# Reading a minibinder's interface with a Halomonas GFA family protein

Our target is a GFA family protein from Halomonas, or possibly one domain of it: MPIVFCHCKTCRKAHAAPFAPTAGVLRENFRWIRGEEKLSSFESSQGKLRHFCSVCGTHLVAERPSQPHVILRVATLDEDPGVKPEAHIWSSHDVSWLEYEDVPIYQEWQPNR

We start from this 66-residue minibinder: QIRLARSPAGIVILVYKPNAKISPSVTARLAIYILLYERYGKNPELREKIEKEIEKVIKEADKEEA

Structure prediction before any mutation:
């Protein structure tokens, strides 16, 4: 399942983030195991549903019910998916203010917060 | 190539590929536990035990591939 970074506006708003790491998963390879009663849904555009945990707010999958697959939010995986991201998509909707190259990296809290 | 995704509040998803090269014993164990989860998942104690067994199987499969 290829991983892409989606920068579209509805992904940015849904996740409060500049992009969402996503991967397509066929429905036959996907099962709710626990906690499905905690799901809530939002139709972010015609025919597209975003499923999230009503208790903690975590988004898990998006889908169009007529399609054979769901779109997993890969950051919710407990372990490395075993594949690398292939592309950024919807860069035309990207935010203008984010440039990683100018931002210092700290492994934990900033020293003088 | 079997993974769990979850929310902090306890939603759990199983994700896997049918074409993944995993051992026949791991495949059989997962199928059994998924069937048990579907059959007995309304019982909170059994559900938790089954989820823990699924996690163990996934951890063992990753170790075998490494």
């Amino acid at each position: 399942m290829p991983i892409v970074f989606c920068h579209c506006k509805t992904c940015r708003k849904a996740h409060a983030a500049p992009f969402a790491p996503t991967a397509g998963v066929l429905r036959e390879n996907f099962r709710w195991i626990r906690g499905e009663e905690k799901l809530s849904s939002f139709e972010s555009s015609q025919g597209k549903l975003r499923h999230f945990c009503s208790v903690c707010g975590t988004h898990l999958v998006a889908e169009r019910p007529s399609q054979p697959h769901v779109i997993l939010r890969v950051a919710t995986l407990d372990e490395d998916p075993g594949v690398k991201p292939e592309a950024h998509i919807w860069s035309s909707h990207d935010v203008s203010w984010l440039e990683y190259e100018d931002v210092p990296i700290y492994q934990e809290w900033q020293p003088n917060r | 190539q079997i993974r769990l995704a979850r929310s902090p509040a306890g939603i759990v998803i199983l994700v896997y590929k049918p074409n993944a090269k995993i051992s026949p014993s791991v495949t059989a164990r997962l199928a059994i536990y998924i069937l048990l989860y579907e059959r007995y998942g309304k019982n909170p104690e059994l559900r938790e035990k089954i989820e823990k067994e699924i996690e163990k199987v996934i951890k063992e499969a990753d170790k075998e591939e490494a």

The site includes a target strand running from Phe30 to Arg34, hydrophobic residues such as Leu39, Leu60 and Leu72, and an acidic loop carrying Asp78, Glu79 and Asp80. All the structures and binding effects here are computed, and none comes from an experiment. We compare each design with the parent sequence, meaning the best one so far.

## Isoleucine 11 to valine

We begin by shortening Ile11, on the binder's second strand, to valine. The starting binder has no reliable placement, so its contacts are unknown. Predicted binding is essentially unchanged, and we keep isoleucine. Val11 is modelled against the target's Trp32, Gly35, Lys38, Leu39, Cys53 and Leu60, but these contacts bring no clear advantage.

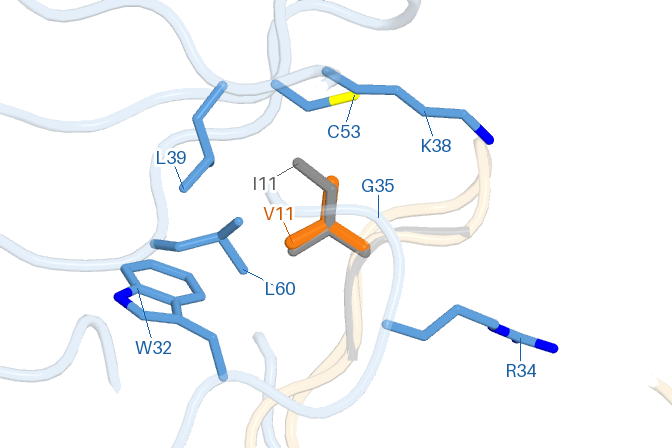
Isoleucine 11 to valine, with the old side chain gray, the new one orange, and target residues including Trp32, Leu39 and Leu60 blue. Only one of the repeated predictions is pictured each time, with dashes for its possible hydrogen bonds; some don't hold up in repeat predictions, and the text doesn't count them.

## Alanine 5 to valine

On the first strand of the same unplaced binder, Ala5 becomes valine. This is expected to hurt, and alanine stays. The binder still finds no definite position, so there are no contacts to explain the result.

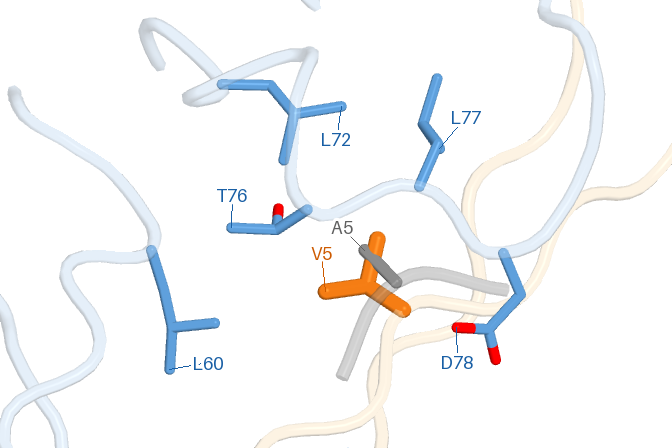
Alanine 5 to valine, near the target's Leu72, Thr76 and Leu77.

## Lysine 42 to aspartate

Next we reverse a charge in a binder loop, changing Lys42, whose contacts are also unknown, to aspartate. The design is predicted to bind far better and becomes the parent sequence. It now has a defined placement, with Asp42 forming a salt bridge to the target's Arg34. Lysine may have repelled that arginine, whereas a carboxylate attracts it.

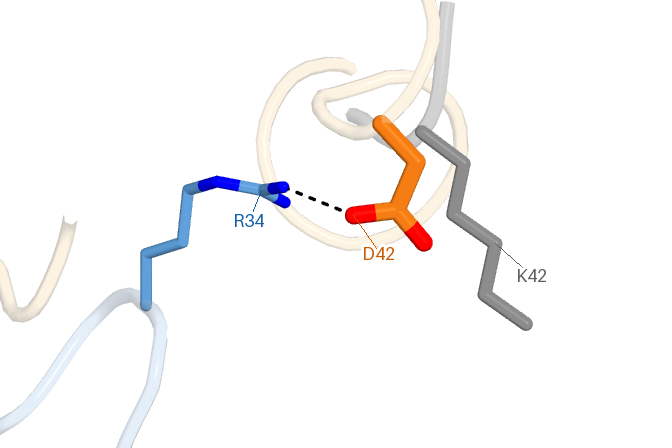
Lysine 42 to aspartate beside the target's Arg34, with the old binder overlaid on the new pose.

## Leucine 14 to tryptophan and proline 18 to valine

The binder's Leu14 pairs its backbone with the target's Arg31 and rests on Ile33, while Pro18, in the following loop, grazes the target's Met1 and Asn29. With tryptophan and valine in their places, the modelled interface deteriorates sharply, and we drop both. No reliable placement remains. A bulky ring could disturb strand pairing, or losing proline could loosen the loop; we cannot separate the two.

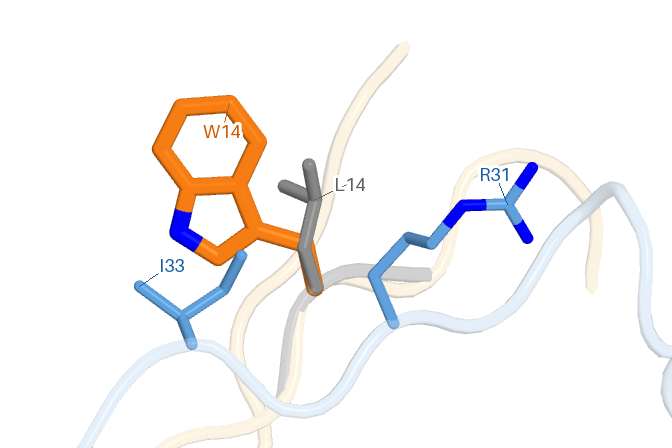
Leucine 14 to tryptophan, with the target's Arg31 and Ile33.

## Lysine 17 to glutamate

Lys17, on the binder's second strand, has no consistent target partner. Changing it to glutamate is computed to be strongly unfavorable, so lysine stays. Glu17 brushes the target's Pro81. Elsewhere, binder Ile34 gains contact with target Arg31, and binder Arg3 loses target Glu79. Repulsion from the acidic loop might contribute, but these small shifts hardly explain so large an effect.

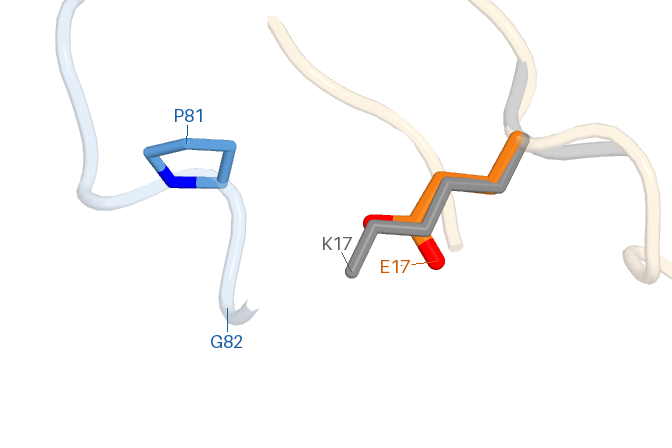
Lysine 17 to glutamate, with the target's Pro81 and Gly82.

## Isoleucine 13 to leucine

Now consider a change of shape alone. Ile13, which sits on the binder's second strand against the target's Phe30, Trp32 and Leu60, becomes leucine. The design is predicted to bind worse and is set aside. Leucine keeps those partners and even reaches the target's Leu72, so lost contacts are not the explanation. Perhaps beta-branched isoleucine supports the strand better.

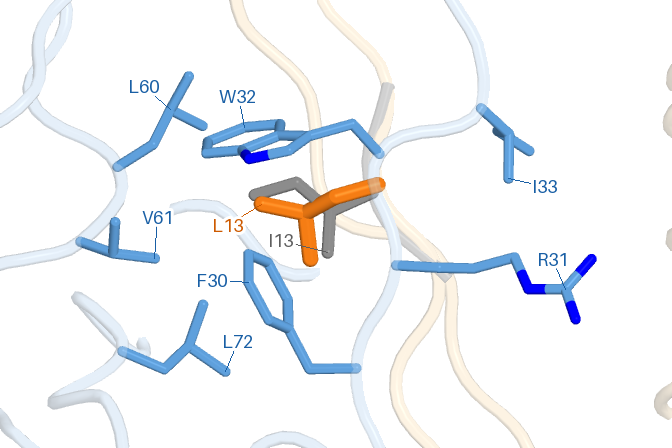
Isoleucine 13 to leucine, among the target's Phe30, Trp32, Leu60 and Leu72.

## Tyrosine 37 to glutamate and arginine 47 to tyrosine

Tyr37, in the binder's first helix, lies against the target's Ile33 and Arg34, with a backbone hydrogen bond to the latter. Arg47, in the second helix, holds a like charge near that same arginine. Replacing them with glutamate and tyrosine is expected to hurt, and neither is kept.

Neither new residue holds a steady target contact. The binder's Leu35 and Glu38 now engage target Arg34, and its Tyr16 meets target Arg31, but its Gly41 hydrogen bond and Asp42 salt bridge to Arg34 disappear. The new arrangement seems a poor trade.

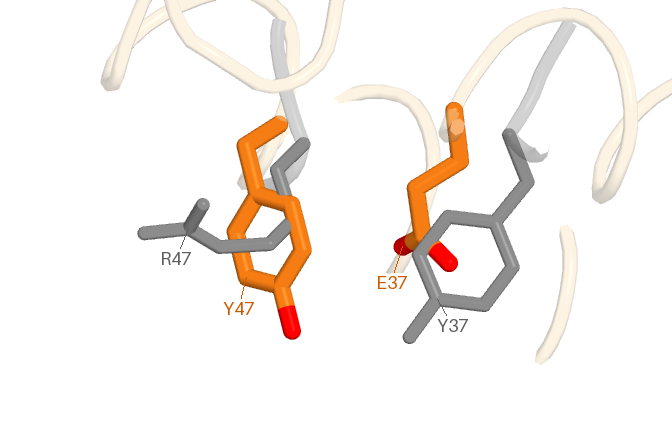
Tyrosine 37 to glutamate and arginine 47 to tyrosine, with the old binder overlaid on the new pose and no target residue close enough to draw.

## Tyrosine 37 to asparagine and glutamate 55 to asparagine

Here asparagine replaces both the binder's Tyr37, which covers target Ile33 and Arg34, and its Glu55, a second-helix residue near the like charge of target Glu79. The pair is computed to be unfavorable, and the parent sequence stands.

Asn37 has no lasting contact, and Asn55 only skims Glu79. The binder's Ile34 and Glu38 pick up target Arg34, but its Gly41 loses the hydrogen bond there, while its Arg6 and Pro8 lose packing on target Asp78 and Thr58. Losing the aromatic ring may outweigh any relief of repulsion.

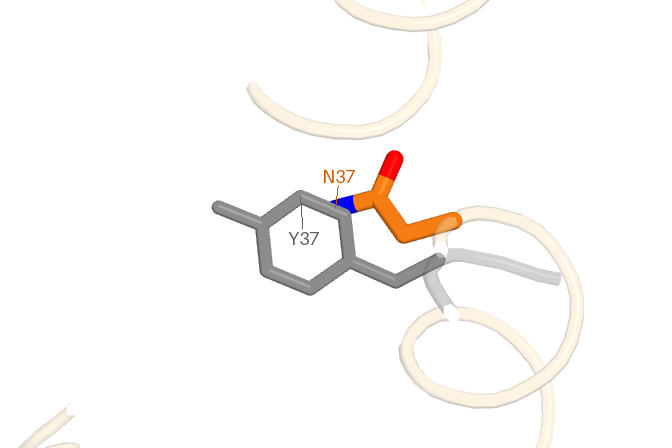
Tyrosine 37 to asparagine, with the old binder overlaid on the new pose and no target residue within drawing range.

## Tyrosine 16 to proline

The binder's Tyr16, which touches the target's Asn29 and pairs with its backbone, becomes proline. The design is predicted to bind far worse, and we discard it. It has no dependable placement, plausibly because proline lacks an amide hydrogen and fits poorly in a paired strand.

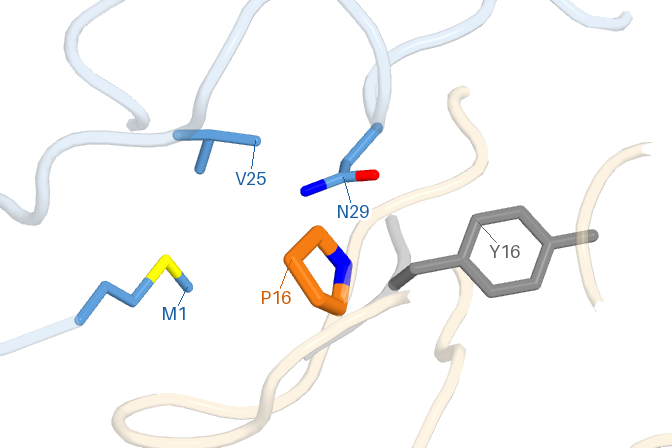
Tyrosine 16 to proline, with the target's Met1, Val25 and Asn29.

## Isoleucine 11 to glycine and valine 12 to arginine

The binder's Ile11 nestles among target residues including Trp32, Leu39 and Leu60. Its neighbor Val12 meets target Ile33 and Arg34 through both packing and backbone hydrogen bonds. With glycine and arginine here, the modelled interface deteriorates severely, and both are rejected. The binding position becomes uncertain. Glycine removes a hydrophobic side chain and arginine brings positive charge toward Arg34, so either could be responsible.

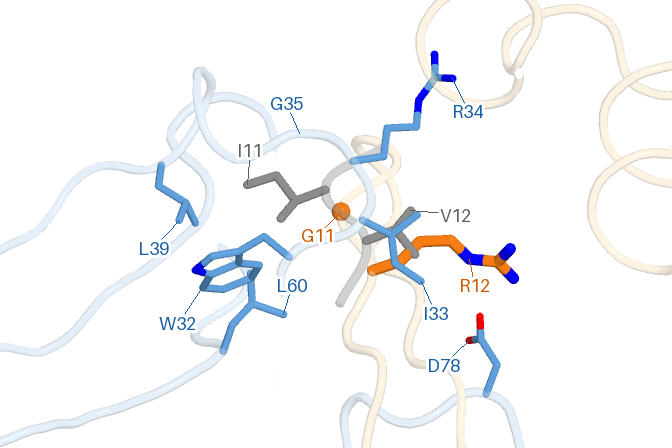
Isoleucine 11 to glycine and valine 12 to arginine, with the target's Trp32, Ile33, Arg34 and Leu60.

## Alanine 5 to tyrosine

In the current parent sequence, Ala5 tucks against the target's Thr76 and Leu77. Tyrosine here is expected to hurt greatly, so alanine remains. The binder can no longer be placed with confidence. Since valine was also unfavorable, there is probably room for only a small side chain.

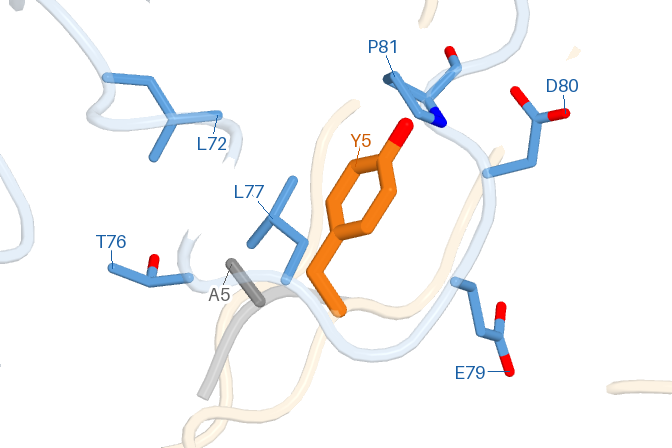
Alanine 5 to tyrosine, with the target's Leu72, Thr76 and Leu77.

## Alanine 9 to isoleucine

Ala9, in the loop between the binder's strands, touches the target's Val55 and Cys56 and makes a backbone hydrogen bond to its Lys38. Mutation to isoleucine is computed to be highly unfavorable and is not retained. No clear pose emerges, perhaps because a branched side chain crowds this turn.

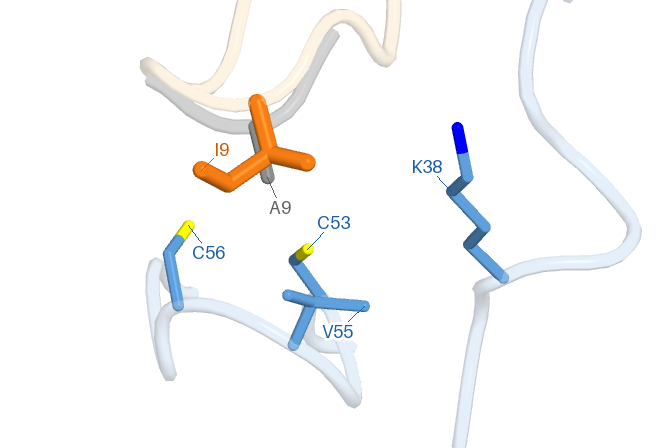
Alanine 9 to isoleucine, with the target's Lys38, Cys53, Val55 and Cys56.

## Valine 15 to isoleucine and glutamate 38 to glutamine

Val15, on the binder's second strand, contacts the target's Met1 and Val25, while Glu38, on its first helix, just reaches target Ile33. With isoleucine and glutamine, the modelled interface improves, and both enter the parent sequence. Ile15 lies against target Val25 and Leu72. Gln38 rests on target Ile33 and hydrogen bonds to its backbone. Longer hydrophobic reach and an amide that can donate a hydrogen bond may each help, though neither is tested alone.

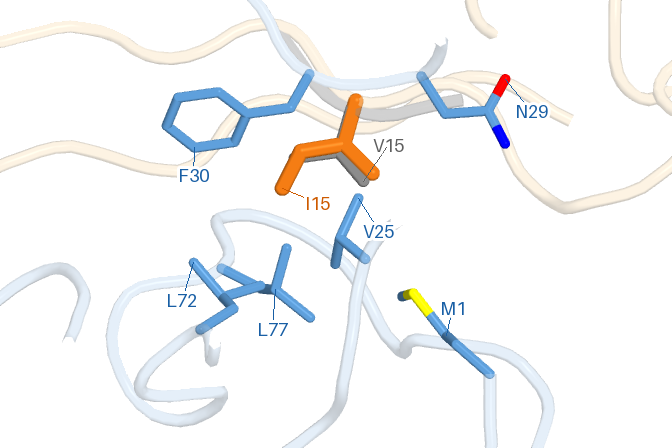
Valine 15 to isoleucine, with the target's Met1, Val25 and Leu72.

## Serine 7 to arginine and tyrosine 37 to aspartate

Ser7, on the binder's first strand, fits against target Cys53 and Thr58, and binder Tyr37 still covers target Ile33 and Arg34. With arginine and aspartate, the design is predicted to bind much worse, and we keep neither. Its placement is unresolved, which could reflect crowding at position 7, loss of the ring at 37, or both.

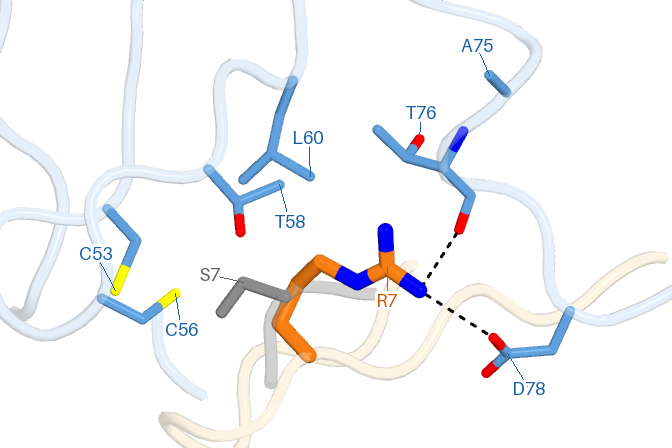
Serine 7 to arginine, with the target's Cys53, Cys56 and Thr58.

## Serine 7 to tyrosine and arginine 47 to methionine

The same serine, beside target Cys53 and Thr58, becomes tyrosine, while binder Arg47, near target Arg34, becomes methionine. This is expected to hurt badly, and the parent sequence is unchanged. Again there is no trustworthy pose. Both bulky replacements for Ser7 suggest a tight space, although each comes with another mutation.

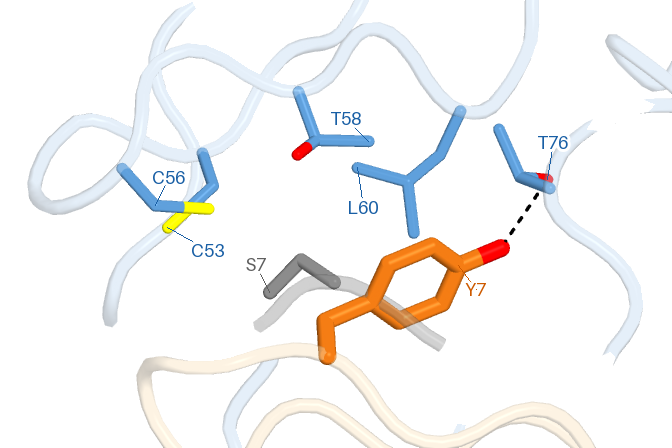
Serine 7 to tyrosine, with the target's Cys53, Thr58 and Leu60.

## Glutamine 1 to methionine

Gln1 opens the binder's first strand and makes no persistent target contact. With methionine there, the design is predicted to bind far better, and we carry it forward. The binder's Met1 now touches the target's own Met1, and binder Lys17 takes over from Tyr16 in packing against target Asn29. A flexible nonpolar side chain may secure this end of the strand.

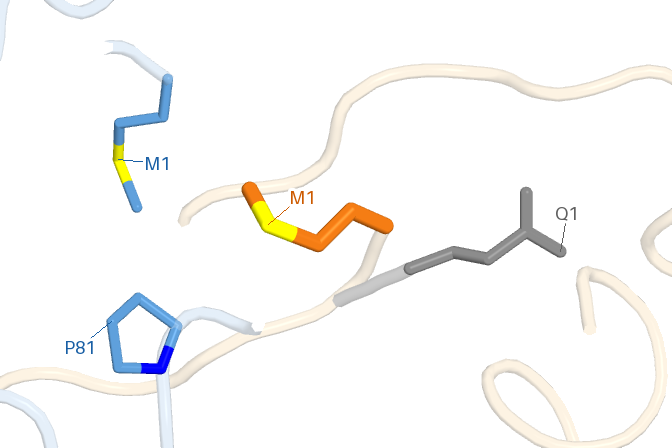
Glutamine 1 to methionine, with the target's Met1 and Pro81.

## What this target wants

The best design combines lysine 42 to aspartate, valine 15 to isoleucine, glutamate 38 to glutamine and glutamine 1 to methionine. It has a confidently modelled interface and is predicted to bind far better than the start.

Here is its sequence: MIRLARSPAGIVILIYKPNAKISPSVTARLAIYILLYQRYGDNPELREKIEKEIEKVIKEADKEEA

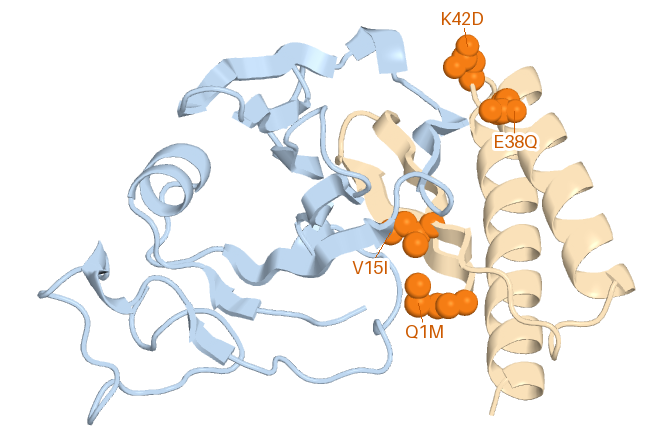
The whole final complex, with the target pale blue, the binder pale orange, and side chains that differ from the start as orange spheres.

The predictions favor two binder strands that pair with the target's backbone: Leu4 and Arg6 with target Asp78 and Thr76, and Val12, Leu14 and Tyr16 along target Asn29 to Arg34. Beta-branched hydrophobic residues at binder positions 11, 13 and 15 cover the target's nonpolar surface around Trp32, Leu60 and Leu72, and methionine suits position 1.

Around the target's Ile33 and Arg34, they favor a binder with aspartate at 42, tyrosine at 37 and probably glutamine at 38. They also favor keeping binder positions 5, 7 and 9 small, with the clearest evidence at 5 and 9. They argue against proline at 16, glutamate at 17 and leucine at 13 and, less certainly because the mutations come in pairs, against stripping the side chain from 11 or trading the ring at 37 for a smaller polar group.